# Fitting a minibinder to a surface of loops and charges

How do you hold on to a surface made largely of loops, where exposed backbone and charged side chains surround small hydrophobic patches? Every polar group you cover gives up water and needs a partner in return. That is the problem at this site on a putative tRNA (cytidine(34)-2'-O)-methyltransferase.

Here is the target: MALHVVLFQPEIPANTGNIARTCAATNTALHLIRPLGFSTDDKMLRRAGLDYWEFVNIHYYDSLDHFFQQNQNGDFYYITKFGKRYYTSYDFSDPSKEIFFIFGRETTGLPKELLAENEDRCLRIPMTENVRALNLSNTAAILVYEALRQQSFHGLS

And here is our starting binder, 67 residues forming two helices and a tail: GLTEKELRDMRQDIAHNREIRQQFLEEAELAKEDGNDYYYEHFRNRAVEVHEELLEAVANGDFDFFY

Structure prediction before any mutation:
């Protein structure tokens, strides 16, 4: 069983770099859906995550449709402030599942139509009413480690 | 008038927008330090666009156009 982080059209290279570090540390696959708001060359990602890029199983896609076509058997969860269920509400412990956490653009999130079609799989991270949105890299780390917690951190020490 | 939920959503959208704008400005500064004029201008333009989108949404009463 593998965990997968999916970034839809990420815009800020530092966030993607920090997420790559989390993926490297946890053997999580990273999926990037174009267009990216930055180049993946050495210099742009160096400050946040270039050293870790080599250790991550990274996949690129030209669209959401391309992503779903390549990953038809996955269990998909959409991380959004509009989610009606907490991120802790689903069972991520089944070793036969390929679990994909899908995150949107830093600015505008995931397409509204995608979320409307998948309401039962939209998850939110609860926070106080006065808190600004969490940084994308923090949200990714929270989801990955909740799944790992449910898996008793198998393969990690 | 606006409900408490609508006011809270508006404040959260404003706060989120300001944070994202700042991240774009920071990326622009890094690109400038690297001599990458294309991405310096790219991230500066993104910072401006995000601010202008917020101003338009507030003027139109759109409380959930970001995220």
């Amino acid at each position: 069983m593998a965990l997968h982080v999916v970034l839809f059209q990420p815009e800020i290279p530092a966030n993607t770099g920090n997420i790559a570090r989390t993926c490297a540390a946890t053997n999580t696959a990273l999926h990037l859906i174009r267009p990216l708001g930055f180049s993946t060359d050495d210099k742009m990602l160096r400050r946040a995550g270039l050293d870790y890029w080599e250790f991550v199983n990274i996949h690129y896609y030209d669209s959401l449709d391309h992503f779903f076509q390549q990953n038809q058997n996955g269990d998909f969860y959409y991380i959004t402030k509009f989610g009606k269920r907490y991120y802790t509400s689903y069972d991520f412990s089944d070793p036969s599942k390929e679990i994909f956490f899908i995150f949107g653009r830093e600015t505008t999130g995931l397409p509204k139509e995608l979320l409307a079609e998948n309401e039962d799989r939209c998850l939110r991270i609860p926070m106080t009413e006065n808190v600004r949105a969490l940084n994308l890299s923090n949200t990714a780390a929270i989801l990955v480690y909740e799944a790992l917690r449910q898996q008793s951190f198998h393969g990690l020490s | 008038g606006l409900t408490e939920k609508e006011l809270r959503d508006m404040r959260q959208d404003i706060a989120h927008n300001r944070e994202i704008r700042q991240q774009f400005l920071e990326e622009a500064e890094l690109a400038k330090e690297d001599g990458n004029d294309y991405y310096y201008e790219h991230f500066r333009n993104r910072a401006v666009e995000v601010h202008e989108e917020l101003l338009e949404a507030v003027a139109n009463g759109d409380f959930d156009f970001f995220y």

Every structure and every change in binding you will meet is computed rather than measured, reflecting how a predictive model judges each variant's interface.

## The helical face and the loops

We begin with p.His16Ser, p.Glu27Ile and p.Asn36Tyr. The binder's His16 hydrogen-bonds to the backbone of target Glu106, its Glu27 lies against target Ile12 and Pro13 while bonding to the Ala14 backbone, and its Asn36 has no steady partner. With these replacements, predicted affinity falls sharply. No reliable bound arrangement emerges. Isoleucine cannot supply glutamate's hydrogen bond, which may contribute.

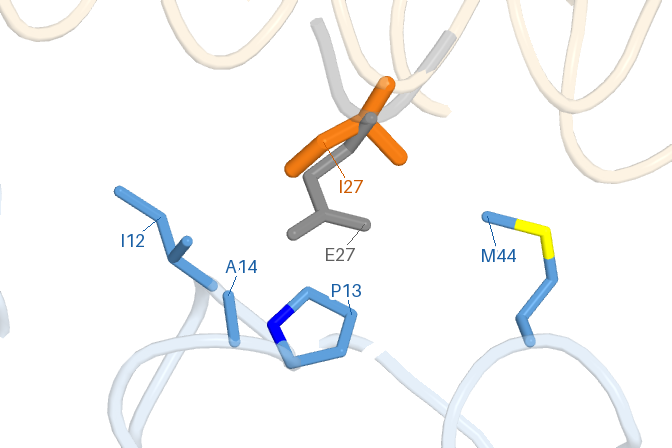
Here is p.Glu27Ile, old side chain gray and new orange, with target Ile12, Pro13, Ala14 and Met44 in blue. Only one of the repeated predictions is pictured each time, with dashes for its possible hydrogen bonds; the description keeps to bonds found in a majority of the models.

Next, the binder is changed by p.Gln23Trp, p.Glu27Phe and p.Phe43Leu. Beside its Glu27, Gln23 touches target Ile12 and bonds to Asn15, while binder Phe43 covers target Pro13 and Met44. What follows is severe impairment of predicted binding. The binder cannot be placed with confidence, so we can only suspect that this patch needs hydrogen bonds as well as hydrophobic cover.

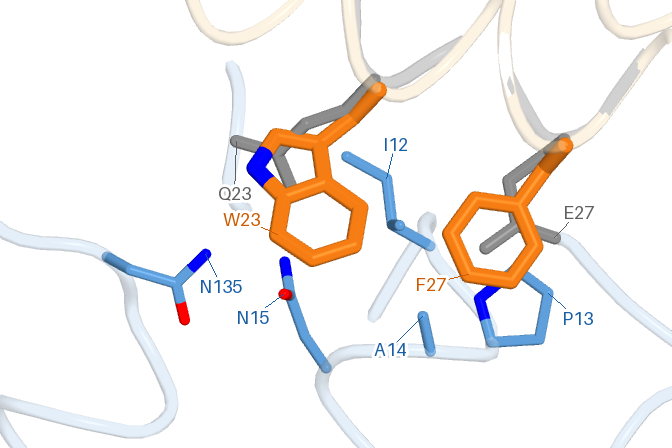
The p.Glu27Phe and p.Gln23Trp replacements are laid onto the earlier pose, near target Ile12, Pro13, Ala14 and Asn15.

Now take p.Gln12Tyr and p.Tyr39Met. Binder Gln12 bonds to the backbone of target Glu129, and binder Tyr39 to that of target Ser39, while resting on Phe38 and Met44. This variant is predicted to bind more weakly than the current lead, still our starting design. The new tyrosine adds contacts with target Asn130 and Arg132, but methionine loses the Ser39 bond, and binder Arg8 loses its salt bridge to target Glu129. Those losses may outweigh the gains.

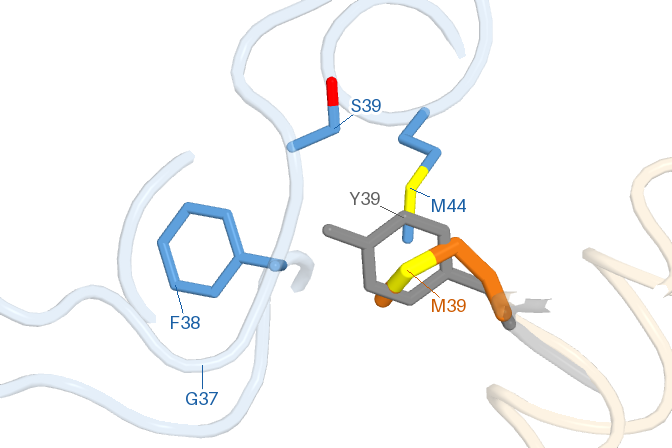
We see p.Tyr39Met beside target Phe38, Ser39 and Met44.

Consider p.Asn36Asp, at the unengaged position between the helices, with p.Tyr67Asn, where the binder's terminal tyrosine leans on target Phe82. With this pair, modelled affinity rises. Binder Asp36 meets target Lys43 and forms a salt bridge with Arg47, which binder Glu33 lets go. Binder Asn67 nestles against target Phe82, Gly109, Lys112 and Leu115, hydrogen-bonding to Thr80, Thr108 and Leu110. Either the matched charge or the smaller, polar terminus could be responsible. We carry both forward as the current lead.

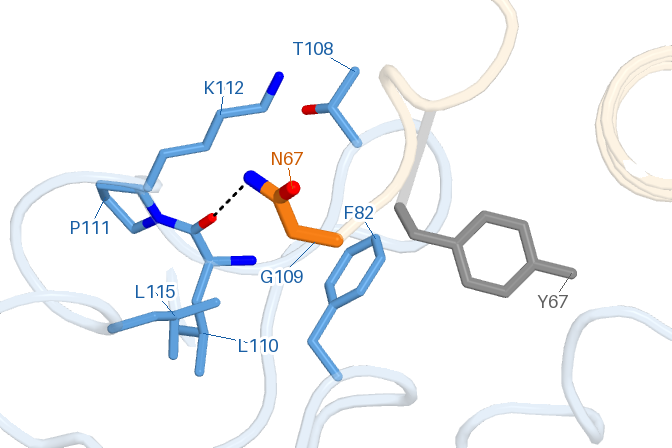
This is p.Tyr67Asn among target Phe82, Thr108, Leu110, Lys112 and Leu115.

## The aromatic residues and their neighbours

Our next design combines p.Gln12Glu, p.Phe24Ser and p.Tyr39Phe. Binder Phe24 sits against target Glu11, Ile12 and Thr107, while the binder's Gln12 and Tyr39 make the backbone bonds we have met. Computed affinity drops steeply. There is no dependable pose to inspect, though removing both a packing ring and a bonding hydroxyl is plausibly costly.

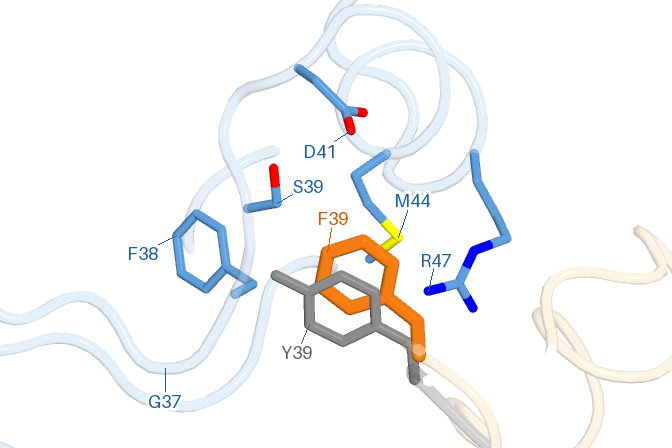
Here p.Tyr39Phe appears with target Phe38, Ser39, Asp41 and Met44.

Suppose p.Phe24Ser comes instead with p.Phe63Glu, at a tail position with no lasting target contact. Predicted binding is again badly impaired, and the binder's placement is again uncertain. The shared loss of binder Phe24 suggests that serine is too small to cover target Ile12, although neither design tests it alone.

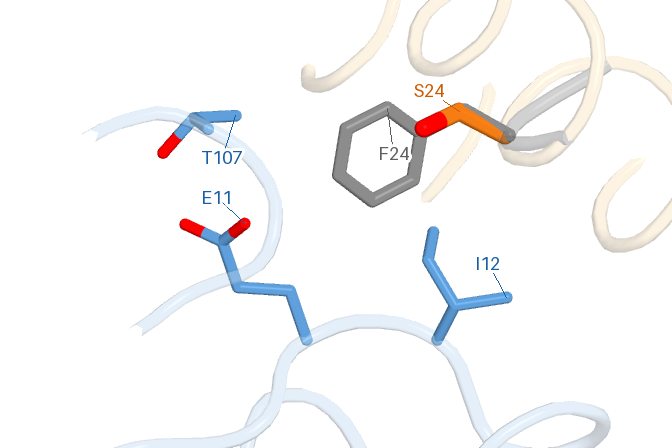
We see p.Phe24Ser against target Glu11, Ile12 and Thr107.

Now pair p.Leu30Phe, where leucine touches target Arg47, with p.Tyr39Phe, where tyrosine bonds to target Ser39. This variant is expected to be a weaker binder than the current lead. Binder Phe39 keeps the packing but lacks the hydrogen bond. Binder Phe30 still contacts target Arg47, but the binder's Asp36 loses its salt bridge there. Either missing polar link could explain the decline.

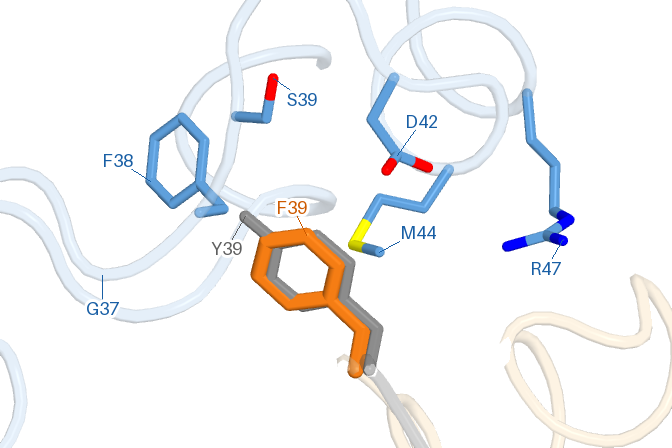
This view shows p.Tyr39Phe near target Phe38, Ser39, Met44 and Arg47.

Along the first helix come p.Gln12Arg, p.Gln23Glu and p.Phe24Tyr, at residues facing target Glu129, Asn15 and Ile12, respectively. With these, predicted affinity falls. Binder Glu23 preserves the glutamine's contacts. Binder Arg12, however, lies along target Asn130 to Arg132 without the backbone bond, and binder Tyr24 retains only target Ile12. The tail also loses its bond to target Thr108. Perhaps even an added hydroxyl unsettles the ring's fit, but the effects are entangled.

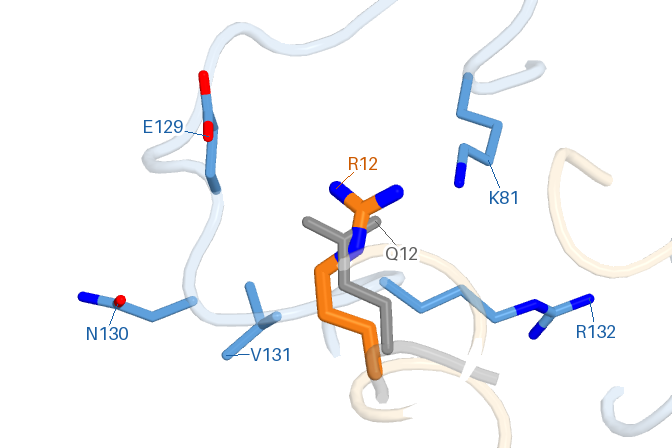
Here is p.Gln12Arg beside target Glu129, Asn130, Val131 and Arg132.

The binder is next changed by p.His16Tyr, p.Phe63Trp and p.Asp64Gln. Its His16 bonds to target Glu106, its Phe63 is unengaged, and its Asp64 touches target Phe82. What follows is essentially no net effect on modelled binding. The tyrosine keeps the backbone bond and reaches target Arg132 and Ala133, while the other new residues only graze the target and binder Asn67 loses some contacts. Gains and losses may cancel, and we keep the current lead.

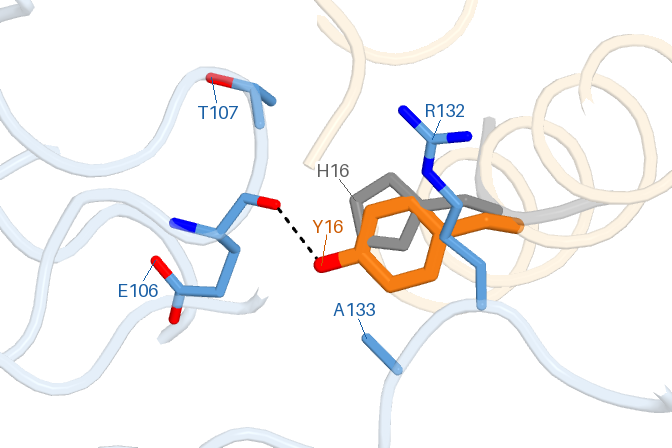
We see p.His16Tyr with target Glu106, Thr107, Arg132 and Ala133.

## Around the second helix

Take p.Asp36Tyr and p.Arg46Gln. Binder Asp36 forms a salt bridge with target Arg47, and binder Arg46 forms one with target Glu11. This variant is predicted to bind far more weakly than the current lead. The tyrosine touches only target Lys43, and the glutamine scarcely reaches Glu11. Neutral side chains cannot replace those charge pairs, which probably accounts for the drop.

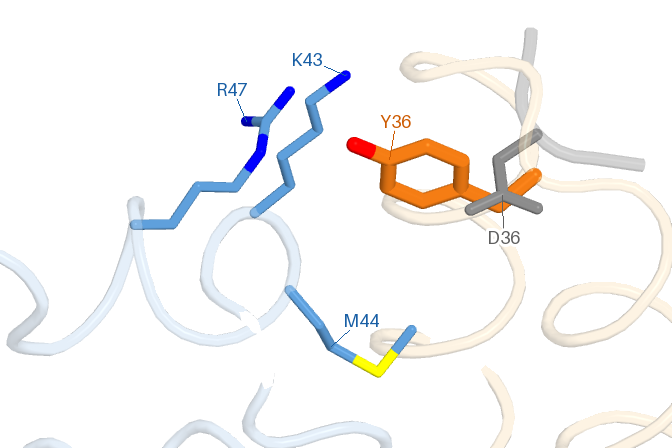
This is p.Asp36Tyr facing target Lys43, Met44 and Arg47.

What about p.Asp36Asn with p.Tyr39Gln, at the residues that hold target Arg47 and the Ser39 backbone? Computed affinity falls. The restored asparagine finds no steady partner, and the glutamine merely brushes target Ser39 and Met44. An amide seems a poor substitute for either a charge or a ring, though we cannot divide the cost between them.

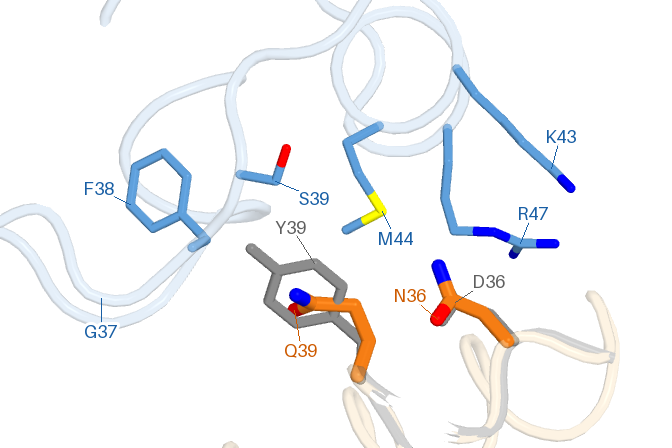
Here p.Tyr39Gln and p.Asp36Asn appear with target Phe38, Ser39, Lys43, Met44 and Arg47.

## The tail and the first helix

Now we make p.Ile20Val, p.Val50Ala and p.Phe66Ile. Binder Ile20 contacts target Ile12 and Glu106, binder Val50 skims target Thr107, and binder Phe66 rests on target Thr107 and Thr108. The result is enhanced predicted binding. The new valine sits on target Glu106 and Thr107, and the alanine remains marginal. Binder Ile66 touches target Thr108 and Arg132, bonding to the arginine through its own backbone, while binder Gln12 gains target Lys81 and Arg132. Smaller side chains may let this region settle together. All three replacements enter the current lead.

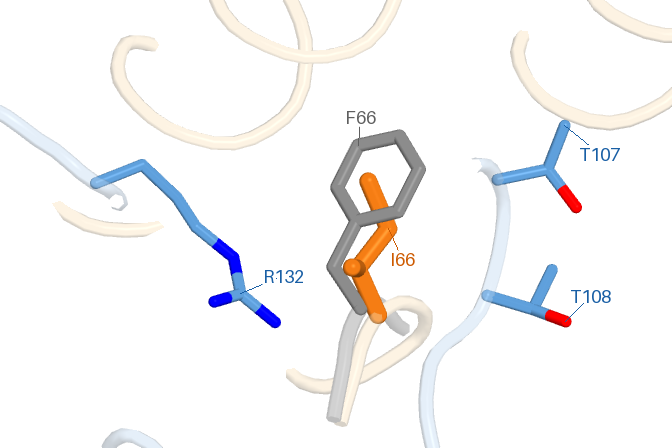
We see p.Phe66Ile beside target Thr107, Thr108 and Arg132.

Next come p.Glu6Asp, p.Asp9Ser and p.Asp37Glu. Binder Asp9 just brushes target Lys81, and the other two make no persistent contact. In predicted binding, this variant is about level with the current lead. The new residues stay equally peripheral, which is probably why, and we do not keep them.

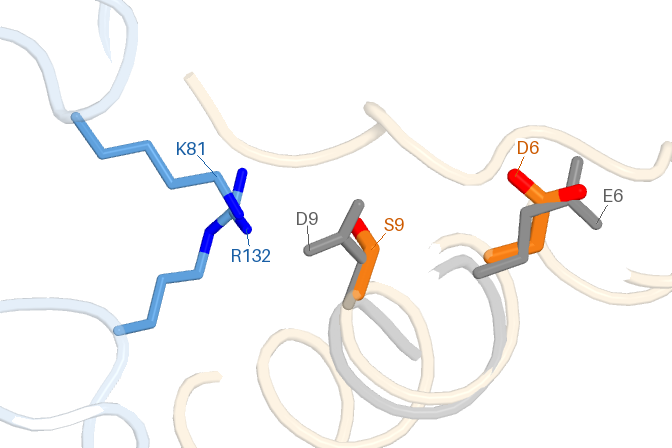
These are p.Asp9Ser and p.Glu6Asp, with target Lys81 and Arg132.

Consider p.Gln12Glu, p.Ala31Tyr and p.Arg46His. Binder Gln12 now bonds to target Lys81 and Glu129, binder Ala31 grazes target Arg47, and binder Arg46 pairs with target Glu11, close to the like-charged Arg105. With these replacements, modelled affinity falls a long way. The tyrosine gains hydrogen bonds to target Asp42 and Met44, but the glutamate loses the glutamine's bonds, and the histidine trades the salt bridge for contact with target Gly37. The new contacts apparently cannot repay those losses.

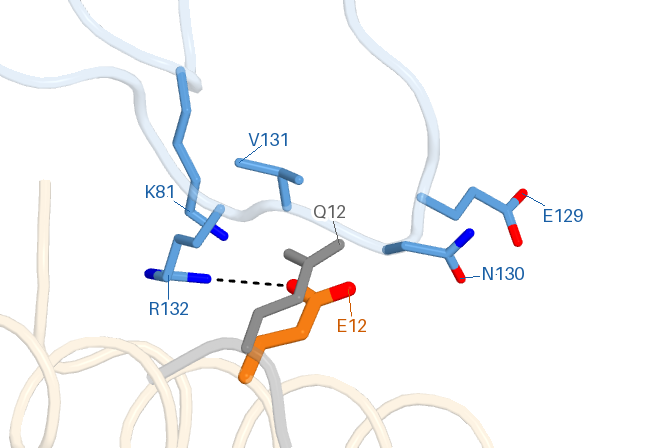
Here is p.Gln12Glu near target Lys81, Glu129 and Arg132.

The binder is then changed by p.Glu27Asp, p.Ala31Arg and p.Phe65Asn. Its Glu27 bonds to the target's Ala14 backbone, its Ala31 lies near target Arg47, and its Phe65 covers target Thr108. Predicted binding is heavily impaired. The arginine pairs with target Asp42 and the asparagine bonds to target Lys112, yet the aspartate loses the Ala14 bond. Being a carbon shorter, it may have the charge without the reach, though the other replacements could share the blame.

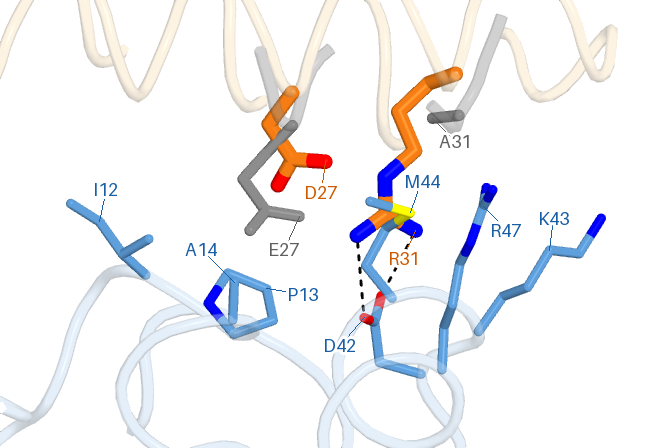
We see p.Glu27Asp and p.Ala31Arg with target Pro13, Ala14, Asp42 and Met44.

Now take p.Arg8Leu, p.Asp62Phe and p.Asn67Val. The binder's Arg8 and Asp62 form salt bridges with target Glu129 and Lys112, respectively, and its Asn67 bonds to target Thr80, Thr108 and Leu110. This variant is computed to be a weaker binder than the current lead. Leucine still touches target Glu129 without the charge pairing, while neither new tail residue holds a steady contact. Neighbouring tail contacts go too, suggesting that polar interactions help pin this segment down.

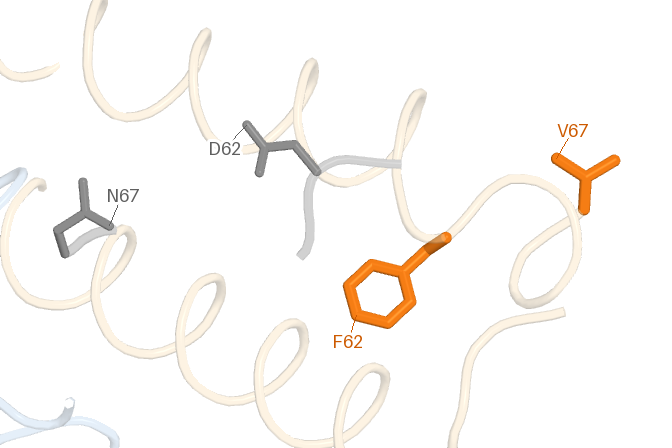
Here are p.Asn67Val and p.Asp62Phe, with the old binder laid onto the new pose.

## The whole interface

The best design overall carries p.Ile20Val, p.Asn36Asp, p.Val50Ala, p.Phe66Ile and p.Tyr67Asn. It is predicted to bind better than the start, with a confidently modelled interface.

Here is its sequence: GLTEKELRDMRQDIAHNREVRQQFLEEAELAKEDGDDYYYEHFRNRAVEAHEELLEAVANGDFDFIN

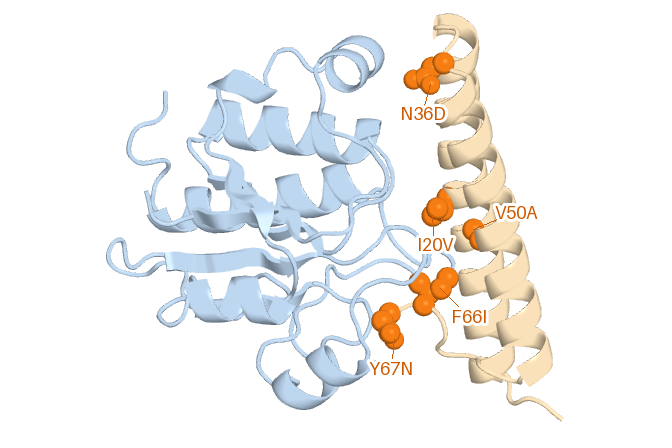
The final complex shows the target in pale blue and the binder in pale orange, with side chains changed from the start as orange spheres.

So what does this target want? Because replacements always come in groups, each preference is an inference. The predictions favor binder side chains that hydrogen-bond to exposed target backbone: Gln12, Glu27, Tyr39, and histidine or tyrosine at position 16. They favor the binder's Phe24 over target Ile12, beside a polar residue at binder position 23. And they favor matched charges, with binder Asp36 facing target Arg47, binder Arg46 facing target Glu11, and probably binder Arg8 and Asp62 facing target Glu129 and Lys112.

In the binder's tail, they favor a small polar Asn67 and an aliphatic Ile66, the latter in company with Val20 and Ala50 on the helices. They argue against shrinking the binder's Phe24, shortening its Glu27, stripping the hydroxyl from its Tyr39, or exchanging its paired charges and hydrogen bonds for hydrophobic bulk.